# Shaping a nanobody against CsgC

The target was the curli assembly protein CsgC from Alphaproteobacteria. The site lay across several β-strands and neighbouring loops, a largely polar surface offering both side chains and backbone for hydrogen bonding.

Target sequence: MTGALPASAAALLLLAPTTVTAMTDEPHALTLDVREDAGTIVVQLVGFAPEARQVSYALEVTGQSTSRHKGKTMLAAGTRAVLSTMRTTAGENWCVTLQAEEEGREPYEITQGSCTK

Starting nanobody: QVQLQESGGGLVQAGGSLRLSCAASGSISSIGVTGWYRQAPGKEREFVAGIYLFGRTDYADSVKGRFTISRDNAKNTVYLQMNSLKPEDTAVYYCAVRLFSSSGSRGNIREGYDYWGQGTQVTVSS

Predicted structure:
């Protein structure tokens, strides 16, 4: 009894939920590298995707001053790219926000630092 | 705090056009999404349109092709251009903003709005 029913149930579970989970688990193509260097916050927006992929983004870095960049670009397959490098004086509080979309996937947001009031 | 001021509502004939404006002030650097909602008498508030900072938009099915949301970053203002208006578009229209979240994914543009304007009346006569 155990061999027939458990195998059938396992097959059904693997087909439906695993497929959906696998598509949603792929790493996002855009990431942030934030470092503090001698009182300066250095932010790099890094892109990587295994296949060519269009990305759109809005990046904002807030420290003693605020800098904003928007961009839309095609990431080359399998090549790591630095899409933007931004710097600001650290001060007591700083905040980095990224809002991004990869073609065919849901938008996402990444924050680092003191971004809430 | 974020303060929102809607303008541009009024009375218009069916088939006409209006442009609503939503001006934001205060802690505007934390705004990630701006949207428009509406509420007709006796109905629940419903999503109309929304726009991400990177430019992607979304619309309720009932307004697709007739309404356009756009953003003027220099003025910190979001617009809703409403064309081919119908009596069923009669409602109070609300501007709303969603702040950035530390949770990572914010895929659903239609939820999680933090600050709301007081609303502007749009009336479409037949």
């Amino acid at each position: 009894m155990t061999g027939a029913l458990p195998a059938s149930a396992a097959a059904l579970l693997l087909l439906a939920p695993t497929t959906v989970t696998a598509m949603t688990d792929e790493p996002h193509a855009l990431t942030l590298d934030v470092r503090e260097d001698a009182g300066t916050i250095v932010v790099q927006l890094v892109g990587f995707a295994p296949e060519a992929r269009q990305v759109s983004y809005a990046l904002e870095v807030t420290g003693q001053s605020t800098s904003r960049h928007k961009g839309k670009t095609m990431l080359a397959a399998g090549t790591r790219a630095v899409l933007s490098t931004m710097r600001t004086t650290a001060g007591e509080n700083w905040c980095v926000t990224l809002q991004a979309e990869e073609e065919g996937r849901e938008p996402y947001e990444i924050t680092q630092g003191s971004c809430t009031k | 705090q974020v303060q929102l001021q809607e303008s541009g509502g009024g009375l218009v004939q069916a088939g006409g056009s209006l442009r609503l404006s939503c001006a934001a002030s205060g802690s505007i650097s934390s705004i990630g999404v701006t949207g428009w909602y509406r509420q007709a008498p006796g109905k629940e508030r419903e999503f109309v349109a929304g726009i991400y900072l990177f430019g992607r938009t979304d619309y309720a099915d009932s307004v697709k092709g007739r309404f356009t949301i756009s953003r003027d970053n220099a003025k910190n203002t979001v617009y809703l251009q409403m064309n081919s208006l119908k009596p069923e578009d009669t409602a109070v229209y609300y501007c709303a903003v969603r702040l950035f979240s530390s949770s990572g994914s914010r895929g659903n543009i239609r939820e999680g709005y933090d600050y709301w304007g007081q609303g502007t009346q749009v009336t479409v006569s037949s």

Residues are numbered sequentially along each chain, not by an antibody scheme. All structures and binding outcomes were computed, and none was measured.

## The flanks of target Q99

The first mutant changed G to L at position 32, R to I at position 56 and G to H at position 104, and predicted affinity fell sharply. In the starting binder, the G32 backbone hydrogen-bonded to target Q99, R56 formed a salt bridge with target E101, and G104 grazed target E109. Isoleucine cannot form that bridge, a plausible cost, although the mutant could not be placed reliably on the target.

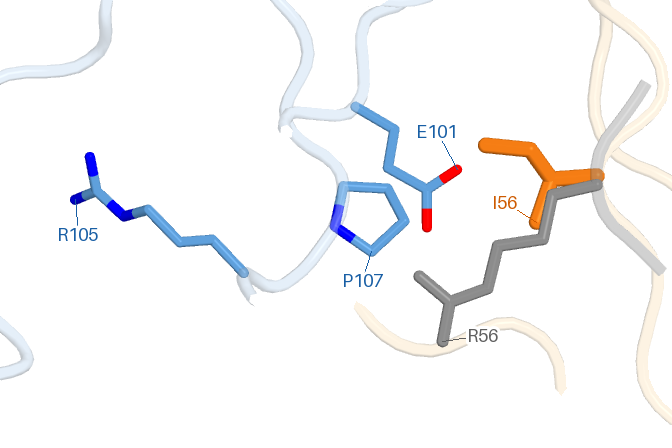
R to I at position 56, overlaid on the earlier pose, with the old side chain gray, the new one orange and target E101, R105 and P107 blue. In every panel, a dashed line is a polar contact in that particular model; only those that persist from model to model count as bonds in the text.

Replacing Y with I at position 52 and F with Y at position 100 left the design far behind in the prediction. Binder Y52 had rested against target Q99 and P107, and binder F100 against target T97, Q99 and E109. No dependable structure emerged to separate the loss of one ring from the hydroxyl added to the other.

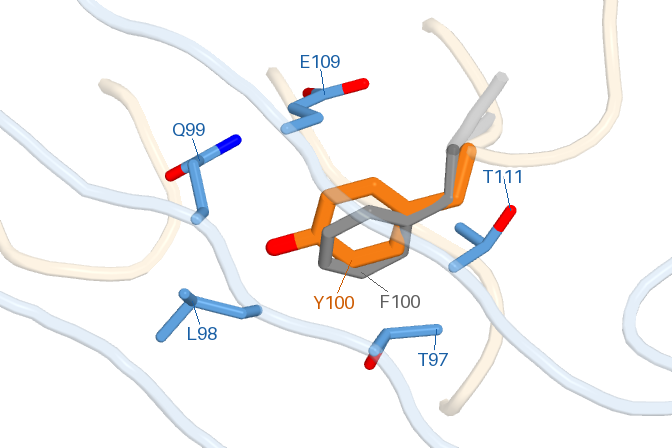
F to Y at position 100, overlaid on the earlier pose near target T97, Q99 and E109.

With S to P at position 27 and L to G at position 53, predicted affinity was much lower. Binder S27 had no stable contact, but the L53 backbone had bonded to target K70 and Q99. Glycine may have loosened that part of CDR2, or proline distorted CDR1; the mutant's placement was uncertain.

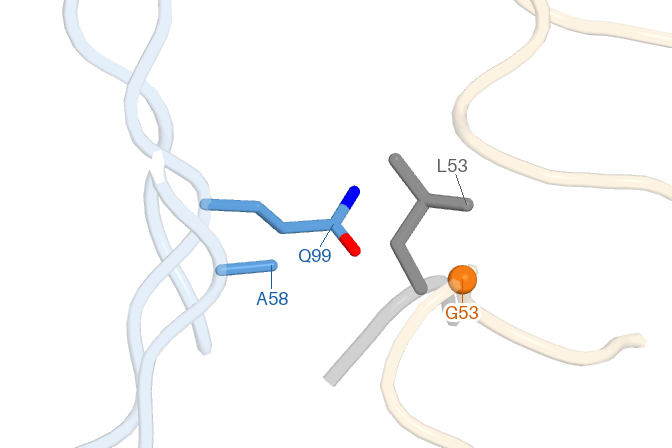
L to G at position 53, beside target A58 and Q99.

A mutant carrying S to A at position 27, F to H at position 100 and G to S at position 107 was far less likely to bind, by the model. Of the original residues, only F100 had substantial contacts. A smaller, more polar ring may have covered target T97 and Q99 poorly, though no trustworthy complex showed this.

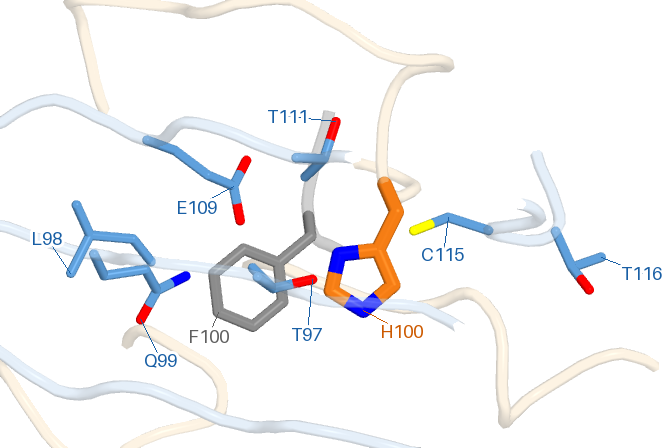
F to H at position 100, beside target T97, Q99 and E109.

Predicted affinity also fell steeply with L to K at position 53 and F to Y at position 54. Binder F54 had lain across target S56, Y57, Q99, A100, E101 and P107. Tyrosine kept the ring, whereas lysine introduced a positive charge near target K70. Repulsion was possible, but the new contacts were unresolved.

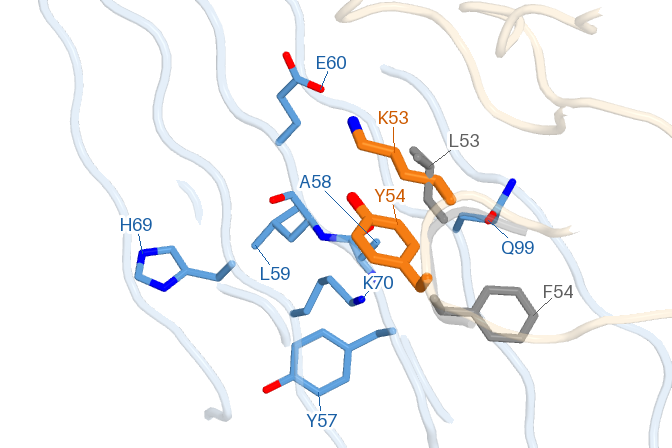
L to K at position 53 and F to Y at position 54, overlaid on the earlier pose near target A58, K70 and Q99.

## The loops facing target P107 to T111

Changing S to H at position 29, F to Q at position 100 and R to N at position 106 greatly lowered predicted affinity. Binder S29 had only brushed target E60 and R68, and binder R106 the target's P107 to E109 stretch. Trading the F100 ring for a flexible amide was therefore a likely cost, though the model found no convincing fit.

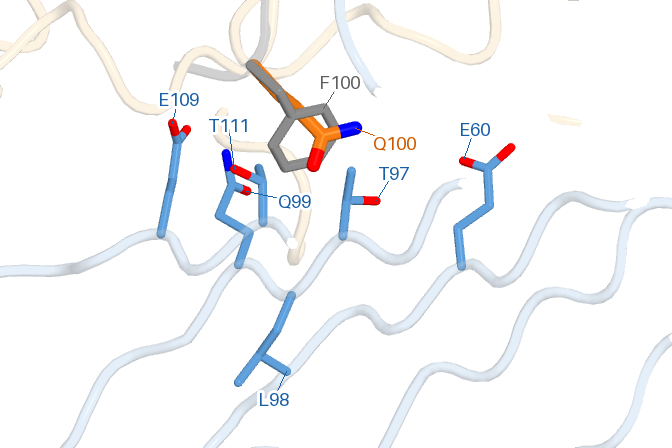
F to Q at position 100, overlaid on the earlier pose near target T97, Q99 and E109.

The combination of R to G at position 56, S to N at position 101 and G to T at position 107 came out far behind in the prediction. Binder S101 and G107 had made only glancing contacts. Like the earlier mutant lacking R56, this one gave up the salt bridge to target E101 and had no reliable orientation.

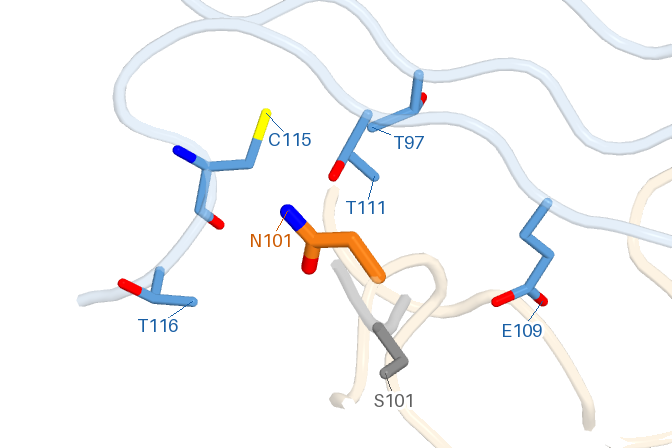
S to N at position 101, overlaid on the earlier pose near target E109 and T111.

Y to V at position 52 with L to G at position 53 made binding much less likely in the model. Shrinking both side chains may have removed support around target Q99 and P107, but the resulting geometry was uncertain. The starting nanobody remained the working design.

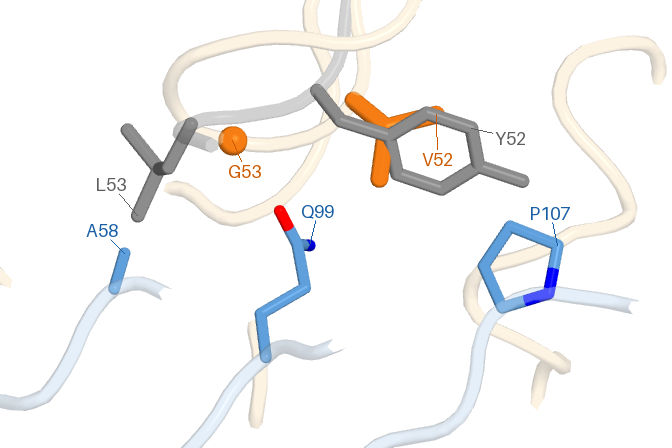
Y to V at position 52 and L to G at position 53, overlaid on the earlier pose near target A58, Q99 and P107.

With F to Y at position 54, F to V at position 100 and S to G at position 102, predicted affinity rose sharply. Binder Y54 kept most of the old ring's contacts, reached target A58 and hydrogen-bonded to target E101, as its new hydroxyl would allow. Its backbone also bonded to target Q99. The compact V100 sat against target T97, E109 and T111, leaving Q99, while the G102 backbone bonded to target T111, which serine had merely grazed.

The whole nanobody shifted. Its S30 gained a hydrogen bond to target T97 and its L53 met target A58, although its framework R71 approached the like charge of target R68. No replacement could be credited alone, and all three entered the working design.

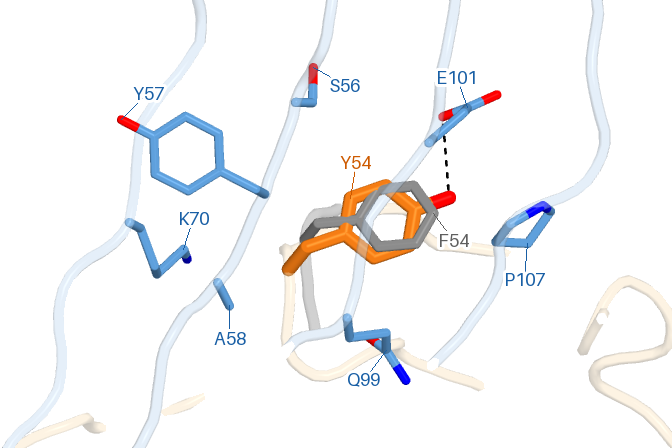
F to Y at position 54, among target S56, Y57, A58, Q99 and E101.

## The rim at target K70 and K117

The next mutant changed S to L at position 27, G to Q at position 55 and Y to N at position 115, and its predicted affinity was far lower. The original residues had only skimmed target T116, K70 and K117, respectively. These slight contacts did not explain the result, and the mutant had no credible placement.

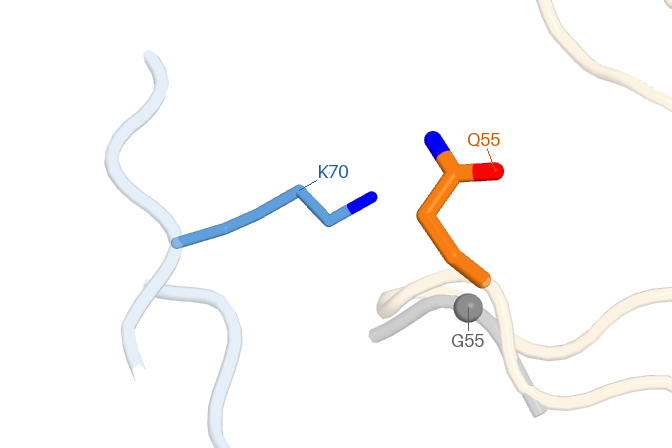
G to Q at position 55, overlaid on the earlier pose near target K70.

L to T at position 53, L to E at position 99 and S to K at position 105 together caused a large fall in predicted affinity. The binder's leucines had leaned on target A58 and K117, and its S105 had hydrogen-bonded to target E106. Although the new charges looked complementary to target K117 and E106, no well-defined complex resulted. Lost nonpolar contact may have outweighed any attraction.

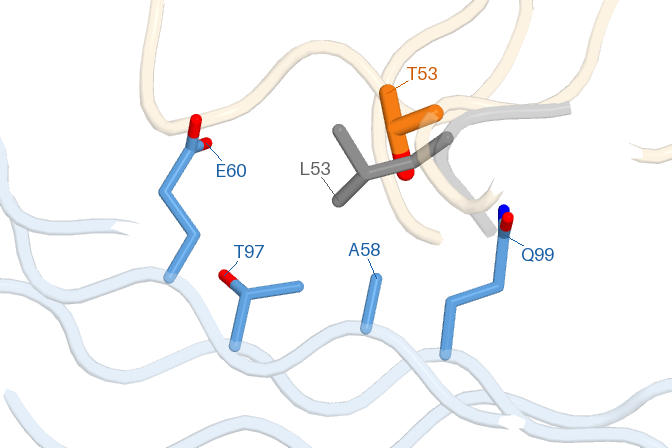
L to T at position 53, overlaid on the earlier pose near target A58, E60 and Q99.

The prediction put Y to R at position 52, S to A at position 103 and Y to I at position 115 far behind the working design. Binder S103 and Y115 had been peripheral, whereas Y52 had covered target Q99 and P107. Arginine was probably a poor substitute for a ring against proline, though its contacts could not be established.

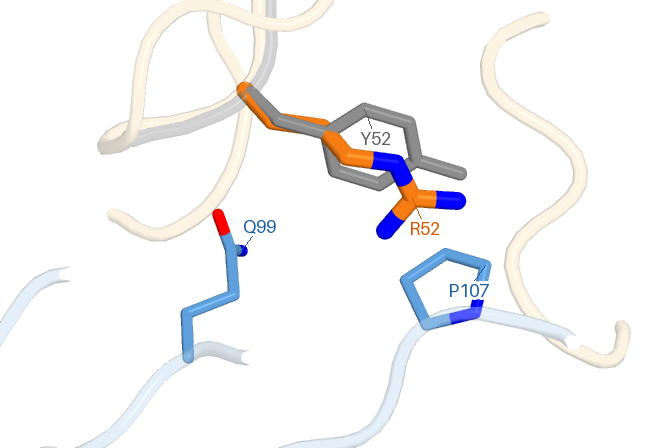
Y to R at position 52, overlaid on the earlier pose near target Q99 and P107.

## The strands carrying target T97 and E109

Predicted affinity dropped steeply after S to V at position 30, Y to Q at position 52 and V to T at position 100. These replacements removed the hydroxyl that bonded to target E60 and T97, took the ring from target P107, and made the contact with target T111 more polar. Any could have contributed, and the modelled arrangement was unreliable.

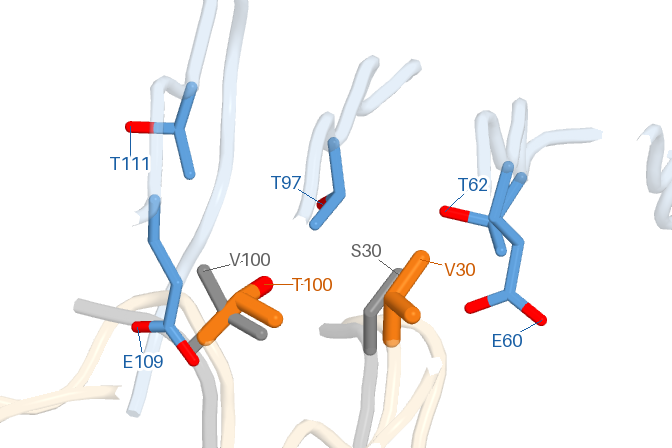
S to V at position 30 and V to T at position 100, overlaid on the earlier pose near target E60, T97 and T111.

With L to P at position 99 and V to F at position 100, predicted affinity was lower. Proline lost leucine's contact with target K117, while the restored phenylalanine reached target Q99 again. Binder S101 gained a backbone bond to target E109, and binder R71 moved clear of target R68. These gains apparently did not repay the losses, which included the bond from binder S30 to target T97 and the contact of binder L53 with target A58.

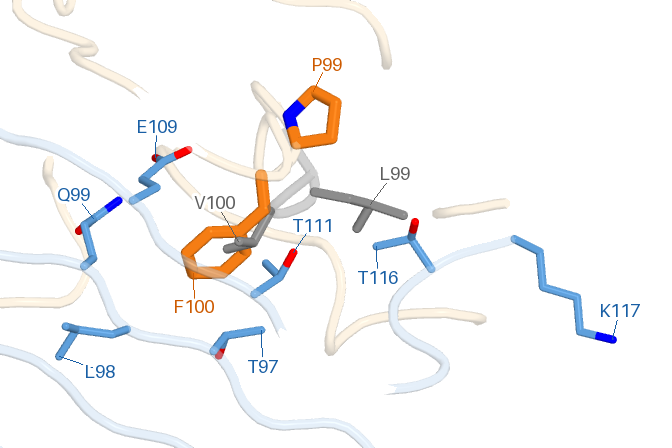
L to P at position 99 and V to F at position 100, near target T97, Q99, E109 and K117.

A mutant with Y to I at position 52, Y to F at position 54 and S to G at position 101 was much less likely to bind, by the model. It lacked the Y52 ring, the Y54 hydroxyl suited to target E101, and the serine side chain that had met target K117. No dependable structure showed which loss mattered most.

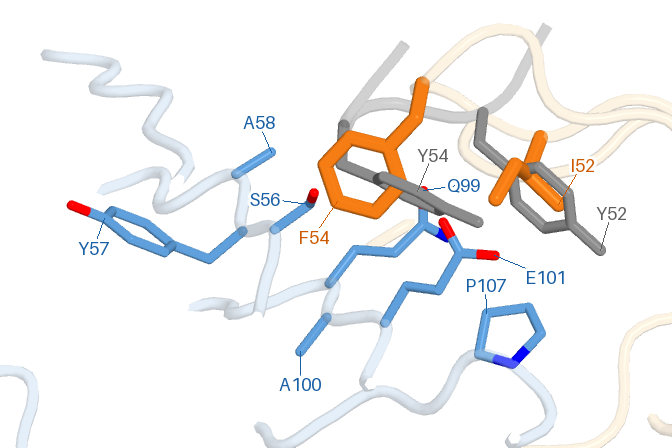
Y to I at position 52 and Y to F at position 54, near target Q99, E101 and P107.

I to L at position 28 with R to S at position 106 came out ahead in the prediction. Binder L28 lay against target T62, where isoleucine had made a backbone hydrogen bond. Binder S106 kept arginine's backbone pairing with target P107 and exchanged the salt bridge to target E109 for a hydrogen bond. It also touched target Q99 and bonded to the backbone of target Y108, suggesting that a short polar side chain fitted closer to the strand.

Elsewhere, binder S103 gained a bond to the target T111 backbone and binder L53 reached target E60, while binder Y54 lost contact with target A58. Both replacements were kept, their separate effects unknown.

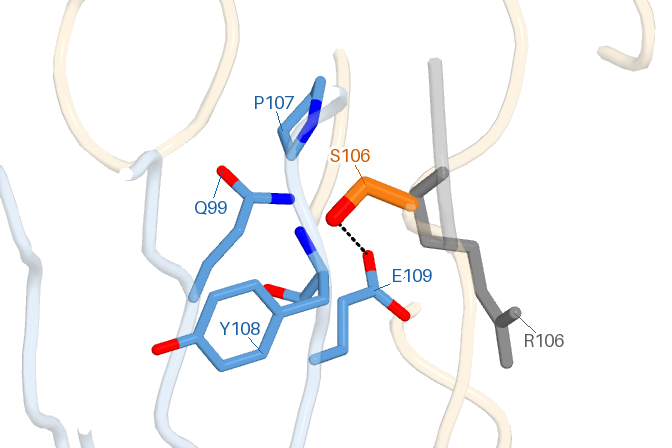
R to S at position 106, beside target Q99, P107, Y108 and E109.

## The whole interface

The best design carried L28, Y54, V100, G102 and S106, and its predicted affinity was far higher than that of the starting nanobody.

Final sequence: QVQLQESGGGLVQAGGSLRLSCAASGSLSSIGVTGWYRQAPGKEREFVAGIYLYGRTDYADSVKGRFTISRDNAKNTVYLQMNSLKPEDTAVYYCAVRLVSGSGSSGNIREGYDYWGQGTQVTVSS

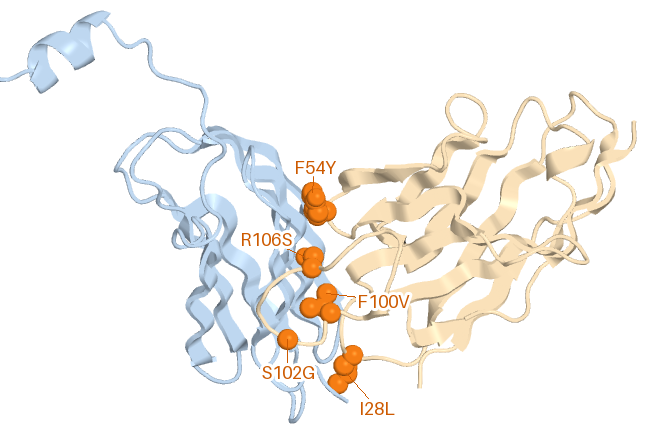
The final complex, with the target pale blue, the binder pale orange and side chains that differ from the start as orange spheres.

The predictions favored a binder whose CDR2 surrounded target Q99, with an aromatic ring at position 52, leucine at 53, and tyrosine at 54 and arginine at 56 both engaging target E101. In CDR1, they retained a hydroxyl at position 30 for target E60 and T97, and glycine at 32. In CDR3, they favored a compact nonpolar side chain at position 100 and small residues at 102 to 104 and 106, letting the loop hydrogen-bond along target P107 to T111.

The model disfavored every mutant that replaced binder Y52, L53 or R56, or put a more polar side chain at position 100. Because replacements always came in groups, these preferences remained inferences.